A tryptophan on a strand of the molybdopterin synthase catalytic subunit from Micrococcales marks the site studied here. Around it lie a second tryptophan, an arginine, and loops carrying histidine, leucine and prolines. The partner is a helical minibinder of 63 residues. Every structure and outcome here comes from computation, not from an assay.

Target sequence: MSAPDRPLAPPDTAPPDTAPPAVVTDRPLDAAALEASVVNARCGAALTFTGIVRDHDPEAEGTVTSLDYSSHPDAERILREILARHARGPQDPAGEVRIAAAHRTGHLDVGDLALVVAVASAHRAEAFETCRAVVEDIKAEVPIWKRQHTASGDAHWVGLP

Starting binder sequence: MSEQEIRKEFAKEVIKRLRKKYGEKVEEYIPFIYYVMKMIKYKTPEEMVKDAKEEVEEYIEKQ

Predicted starting complex, target first:
Amino acid sequence: MSAPDRPLAPPDTAPPDTAPPAVVTDRPLDAAALEASVVNARCGAALTFTGIVRDHDPEAEGTVTSLDYSSHPDAERILREILARHARGPQDPAGEVRIAAAHRTGHLDVGDLALVVAVASAHRAEAFETCRAVVEDIKAEVPIWKRQHTASGDAHWVGLP
Amino acid sequence: MSEQEIRKEFAKEVIKRLRKKYGEKVEEYIPFIYYVMKMIKYKTPEEMVKDAKEEVEEYIEKQ
């Protein structure tokens, strides 16, 4: 059973052009598959952002070895709503913008992908602007939390109030 | 103090009450508890704490 076979696929009943993937999943993310899901003949630009687990955090007292991501049950719906408000359909006079995103939950090691956002548009300015805005909105609004583990065995929630 | 800062204080009270029932297991749910309190409908302080506590308990019991 390979990691790419499920978390990035559209739902079985997905409309052909109106619902690129918005997924919260405990399976490894496939950035190339996500990018492929947004590109079409009308797109002259594509941009893929990857959020990767690092071994450094200023708040940690040692080297980070792994993370656990947990999520609220609403996380996937909220992710979908973020994507929907930034996307633009093919008839939009401001130009089509297609967006897909996936966030991983559960246990991740250093080097694993935690977040992938793929954006496709006719021209590069829209792709850059949209990708940055979507990533920032995801970090601000999606109820997904990480707990860092260090080599000493300590665990720490990141970003608590 | 802003409403969101007040809700953080209510979340601490929810955590305190849940620790009496669940002990250290509550530590797994700390950010979830803050999130629930952030979203709870505005009411009196005790009602908000009670509503949030009940929502968190329901979630924990389903795990």

At the start, the binder's second helix makes most of the contact. Its P31 lies against target W145, W157 and L160, while its F32 and Y35 both meet target H72 and W145. Each trial mutates the parent sequence, meaning the best binder so far.

Trial 1. Is the F32M variant predicted to bind the target less well than the parent sequence?

Result: No, it is predicted to bind better. Methionine keeps the contacts that phenylalanine made from the second helix to target H72 and W145, and binder Y59 now reaches H72 as well. A flexible, nonpolar chain may settle between the two target rings more easily than a rigid ring does. F32M is carried forward.

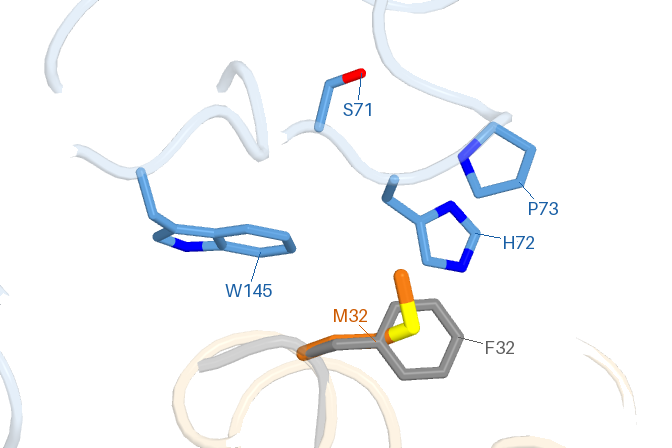
F32M beside target S71, H72, P73 and W145, with the old side chain gray, the new one orange and target residues blue. Only one of the repeated predictions is pictured each time, with dashes for its possible hydrogen bonds; some don't hold up in repeat predictions, and the text doesn't count them.

Trial 2. What is the predicted binding outcome of K8E/I30L?

Result: An improvement. On the second helix, isoleucine touched only target L160, whereas leucine also reaches W157. On the first helix, position 8 reverses its charge but stays against target P161. Binder Y59 loses its contact with target H72. Wider nonpolar coverage by leucine is a plausible cause, though neither mutation can be credited alone. Both are kept.

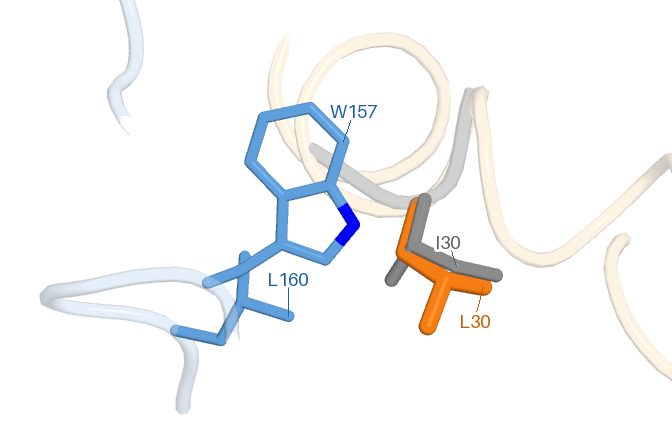
I30L with target W157 and L160.

Trial 3. A quick check on E28N/Y59I: does the prediction show a gain, a loss or a wash?

Result: Gain. Binder E28, on the second helix, only grazed target W157, while asparagine there forms a hydrogen bond to target R147. On the third helix, isoleucine takes over tyrosine's contact with target P73, and binder Y34 adds a contact with target L160. The new bond, the smaller side chain or both could be responsible. The pair joins the parent sequence.

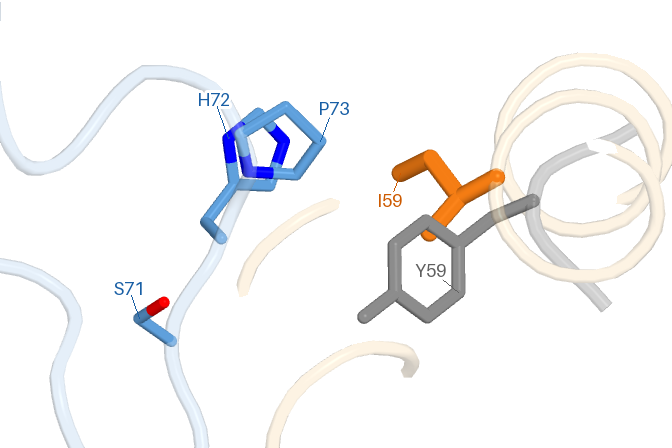
Y59I near target S71, H72 and P73.

Trial 4. What would you expect if Y34F were applied to the binder?

Result: Expect roughly unchanged binding. Either ring rests on target L160 and P161 from the second helix. Both partners are nonpolar, so the tyrosine hydroxyl seems to add little. The parent sequence keeps Y34.

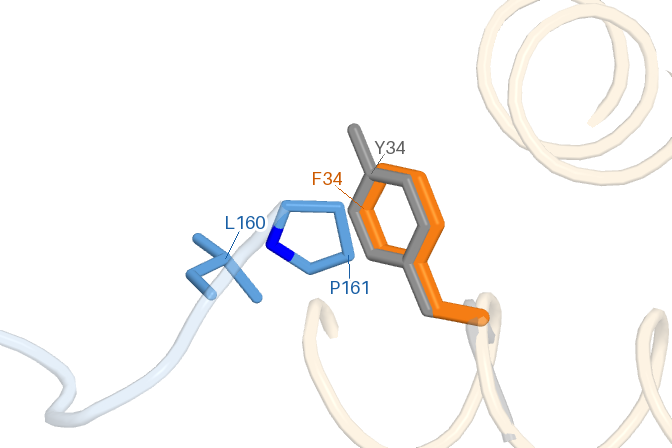
Y34F against target L160 and P161.

Trial 5. Is N28A/Y35M predicted to be harmful or helpful?

Result: Very harmful, apparently. The variant cannot be placed reliably on the target, so its contacts are unknown. Alanine cannot make the side-chain hydrogen bond of binder N28 to target R147, and methionine lacks the ring that binder Y35 laid against target H72, P143 and W145. This trial cannot separate the two effects, and both mutations are dropped.

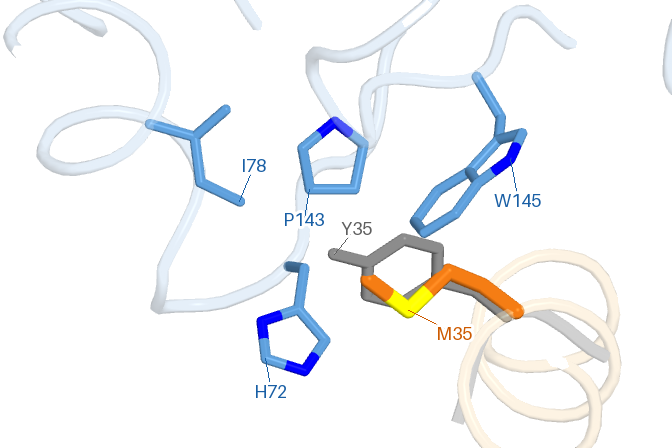
Y35M with target H72, I78, P143 and W145.

Trial 6. Where does the prediction put K16E/M32N: stronger binder, weaker binder or no change?

Result: Weaker binder. Position 16, on the first helix, has no lasting target contact with either charge. In this parent sequence M32 touches target H72, P73 and W145; asparagine loses P73, and binder Y34 slips off target L160. A short polar amide probably suits these rings less well than methionine, although K16E may contribute indirectly. Neither is kept.

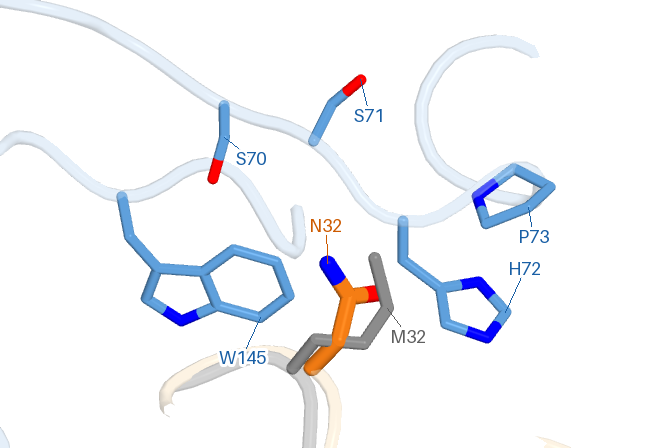
M32N among target S70, S71, H72, P73 and W145.

Trial 7. Is the E27D/L30E variant predicted to bind less well than the parent sequence?

Result: Yes, far less well. The backbone hydrogen bond between binder position 27 and target W157 survives the change to aspartate. Glutamate at position 30, however, loses leucine's contact with W157 and keeps only target L160, which binder Y34 no longer touches. Placing a charge on this nonpolar patch is the likelier problem, but E27D is not tested separately. Both are discarded.

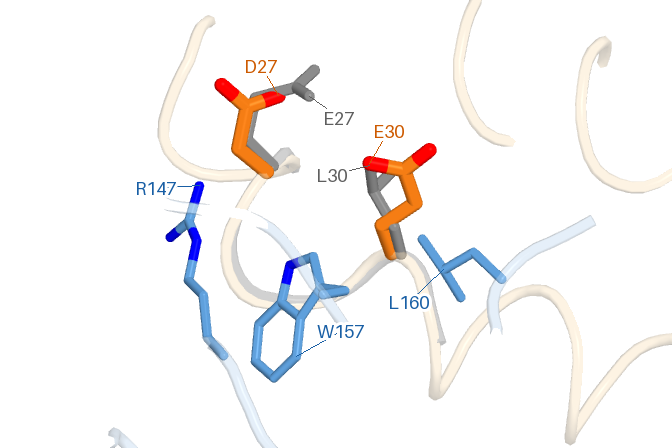
L30E and E27D with target R147, W157 and L160.

Trial 8. What outcome is predicted for P31V?

Result: A large reduction in binding. Binder P31, on the second helix, nestles among target W145, W157 and L160, and with valine no dependable arrangement of the complex emerges. Proline's compact ring stacks well on tryptophan and also constrains the backbone. Valine, although similar in size, may supply neither benefit. Proline stays.

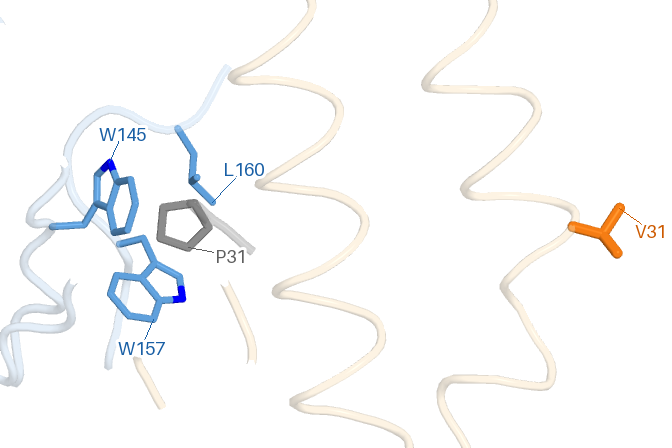
P31V, laid onto the earlier design's pose, with target W145, W157 and L160.

Trial 9. Is P31F/I59T a predicted gain, loss or wash?

Result: A heavy loss, with the binder's position left uncertain. Phenylalanine puts a much larger ring where proline met the two target tryptophans, and threonine makes the contact with target P73 more polar. Since P31V alone is so damaging, losing proline may be enough to explain this, leaving the effect of I59T unknown. Neither is retained.

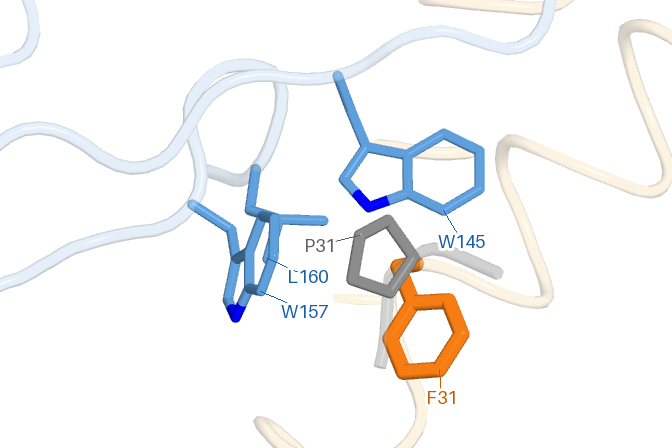
P31F beside target W145, W157 and L160.

Trial 10. What would you expect from P31L/I59F?

Result: Expect much weaker binding. Again the modelled complex is too uncertain to read contacts from. Leucine preserves the nonpolar character of binder position 31 but not proline's shape, while phenylalanine adds bulk where I59 met target P73. Suspicion falls on position 31, though both changes could hurt. The parent sequence stands.

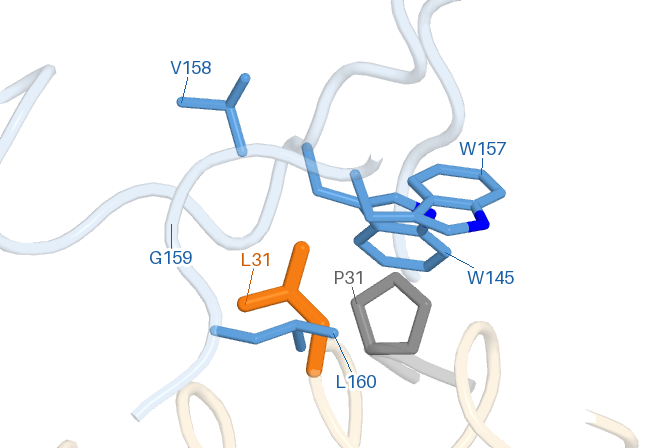
P31L near target W145, W157, V158, G159 and L160.

Trial 11. In the prediction, is Y35M on its own harmful or helpful?

Result: Severely harmful, apparently. Even with binder N28 intact, the variant finds no trustworthy placement. Y35M is therefore sufficient for a drop like that in trial 5, which leaves the importance of N28 unsettled. Spanning target H72, P143 and W145 seems to take a broad, flat side chain, even though methionine serves well one helical turn away at position 32. The mutation is dropped.

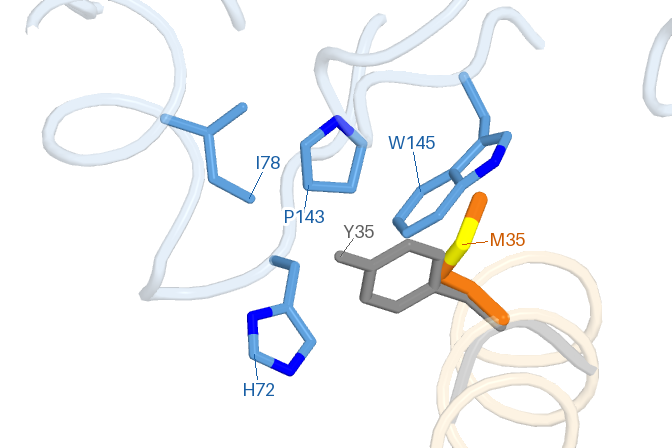
Y35M, laid onto the earlier design's pose, with target H72, I78, P143 and W145.

Trial 12. Sort Y35V/I59L into one of three predicted bins: stronger binder, weaker binder or no change.

Result: Much weaker binder, and its placement is unreliable. Valine is short and branched, and probably cannot cover the target surface that binder Y35 did. I59L is a milder chemical change beside target P73, but its share cannot be determined. Neither goes forward.

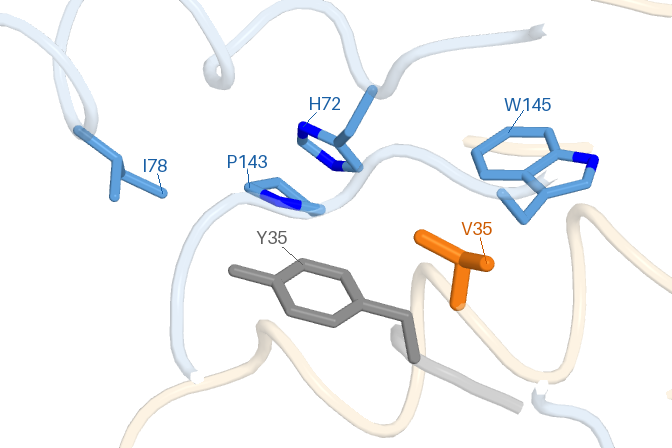
Y35V with target H72, I78, P143 and W145.

Trial 13. Is the M39K variant predicted to bind less well than the parent sequence?

Result: No, about as well. Neither methionine nor lysine at this second-helix position holds a consistent contact with the target, which probably explains why the added charge is tolerated. M39 remains.

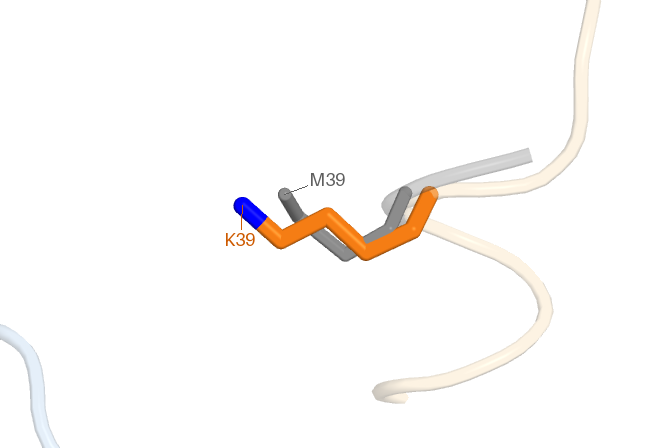
M39K, with no target residue close enough to be drawn.

Trial 14. What is the predicted binding outcome of I59F alone?

Result: A reduction. Phenylalanine keeps isoleucine's contact with target P73 and adds H72, but binder Y34 loses target L160. The larger ring may nudge the binder away from the other side of the site, so an extra contact need not mean a better fit. I59 stays.

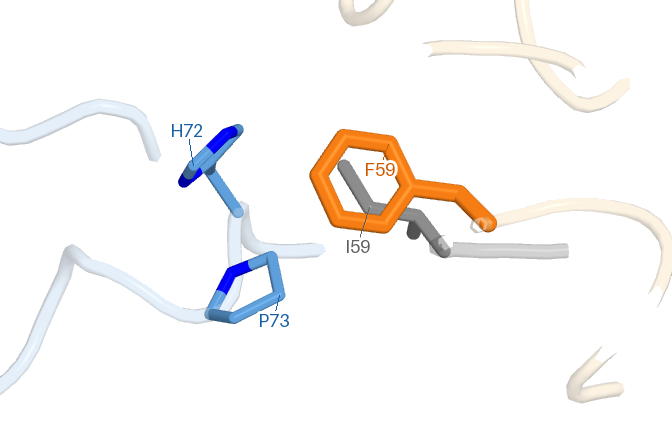
I59F against target H72 and P73.

Trial 15. Gain, loss or wash: what is predicted for P31Y?

Result: A steep loss, with no credible binding position. Tyrosine might seem a natural partner for target W145 and W157, yet it fares as poorly as the other replacements for binder P31. Their range of sizes suggests that proline's particular geometry matters more than bulk or aromatic character. P31Y is set aside.

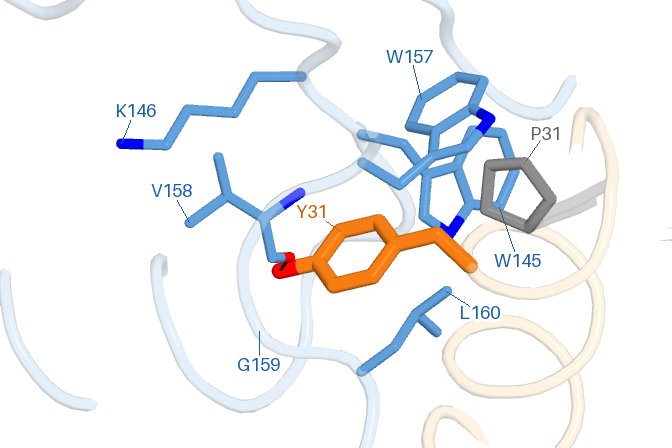
P31Y with target W145, K146, W157, V158, G159 and L160.

Trial 16. What would you expect if the binder carried E8M?

Result: Expect weaker binding, most likely. Methionine touches target P161 from the first helix just as glutamate does, so the contacts do not explain the difference. Glutamate is retained.

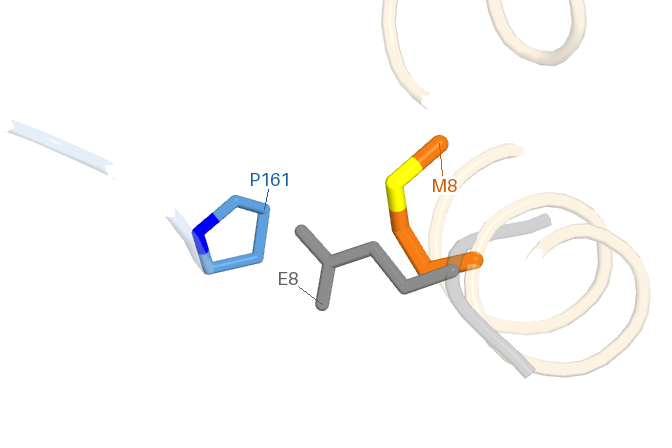
E8M beside target P161.

Trial 17. Is I59W predicted to harm or help?

Result: It appears to harm greatly. Tryptophan still touches target P73, like isoleucine, and gains no new partner. The contacts alone do not account for so large a drop, but together with I59F it suggests that bulky rings fit poorly at this spot on the third helix. The parent sequence is unchanged.

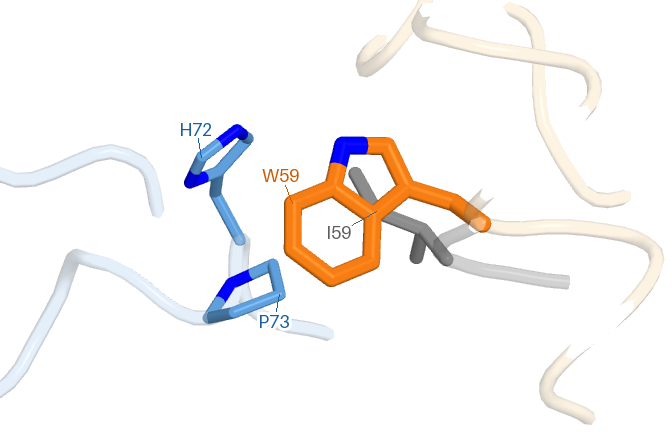
I59W with target H72 and P73.

Trial 18. Which predicted bin does Y35W belong in: stronger binder, weaker binder or no change?

Result: Stronger binder. Tryptophan keeps tyrosine's contacts with target H72, P143 and W145 and extends to I78, on a target helix. The binder's third helix also engages target H72, through a new hydrogen bond from E55 and a contact from I59. The larger flat ring probably fills this space more completely, consistent with the poor showing of the methionine and valine variants. Y35W is carried forward.

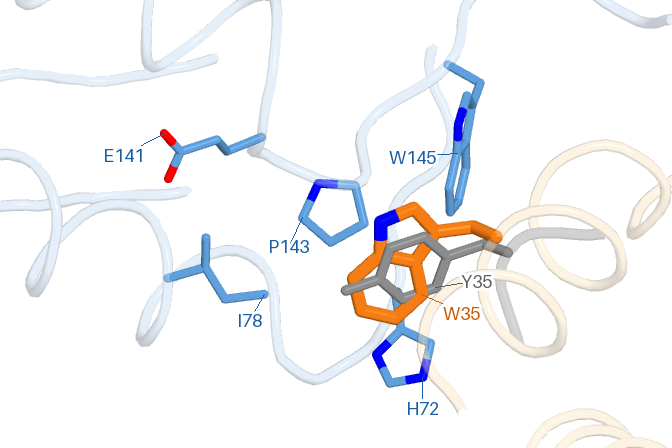
Y35W among target H72, I78, E141, P143 and W145.

The best design overall carries K8E/E28N/I30L/F32M/Y35W/Y59I. It is predicted to bind far better than the starting binder, and its interface is modelled with confidence.

Final binder sequence: MSEQEIREEFAKEVIKRLRKKYGEKVENYLPMIYWVMKMIKYKTPEEMVKDAKEEVEEIIEKQ

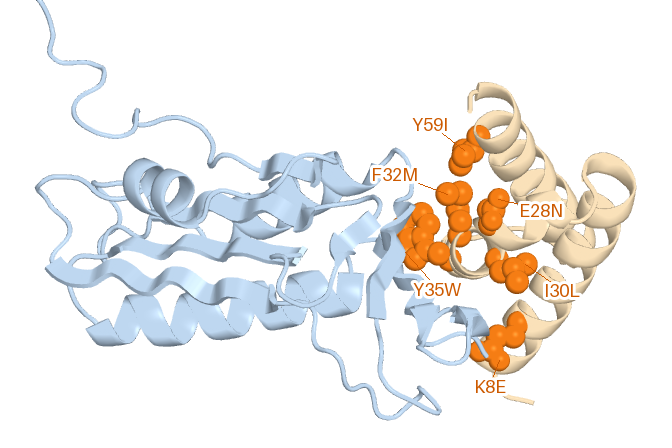
The whole final complex, with the target pale blue, the binder pale orange and side chains that differ from the start as orange spheres.

For this target, the predictions favor a binder whose second helix covers target W145, W157 and their neighbors with closely fitting, mostly nonpolar side chains. Binder positions 31 and 35 appear to carry the interface. Position 31 wants proline against target W145, W157 and L160, and position 35 wants a broad aromatic ring, best of all tryptophan, against target H72, I78, P143 and W145.

Around them, the predictions favor methionine at binder position 32, leucine at 30, tyrosine or phenylalanine at 34, compact isoleucine at 59, and glutamate over methionine at 8. Hydrogen bonds from the binder's E27 backbone, N28 and E55 to target W157, R147 and H72, respectively, complete the modelled interface, though their individual worth is not established. The changes to avoid are replacing binder P31, removing the ring at 35 and putting a bulky aromatic at 59. Judging from paired mutations, a charge at 30 or a short polar side chain at 32 is probably best avoided too.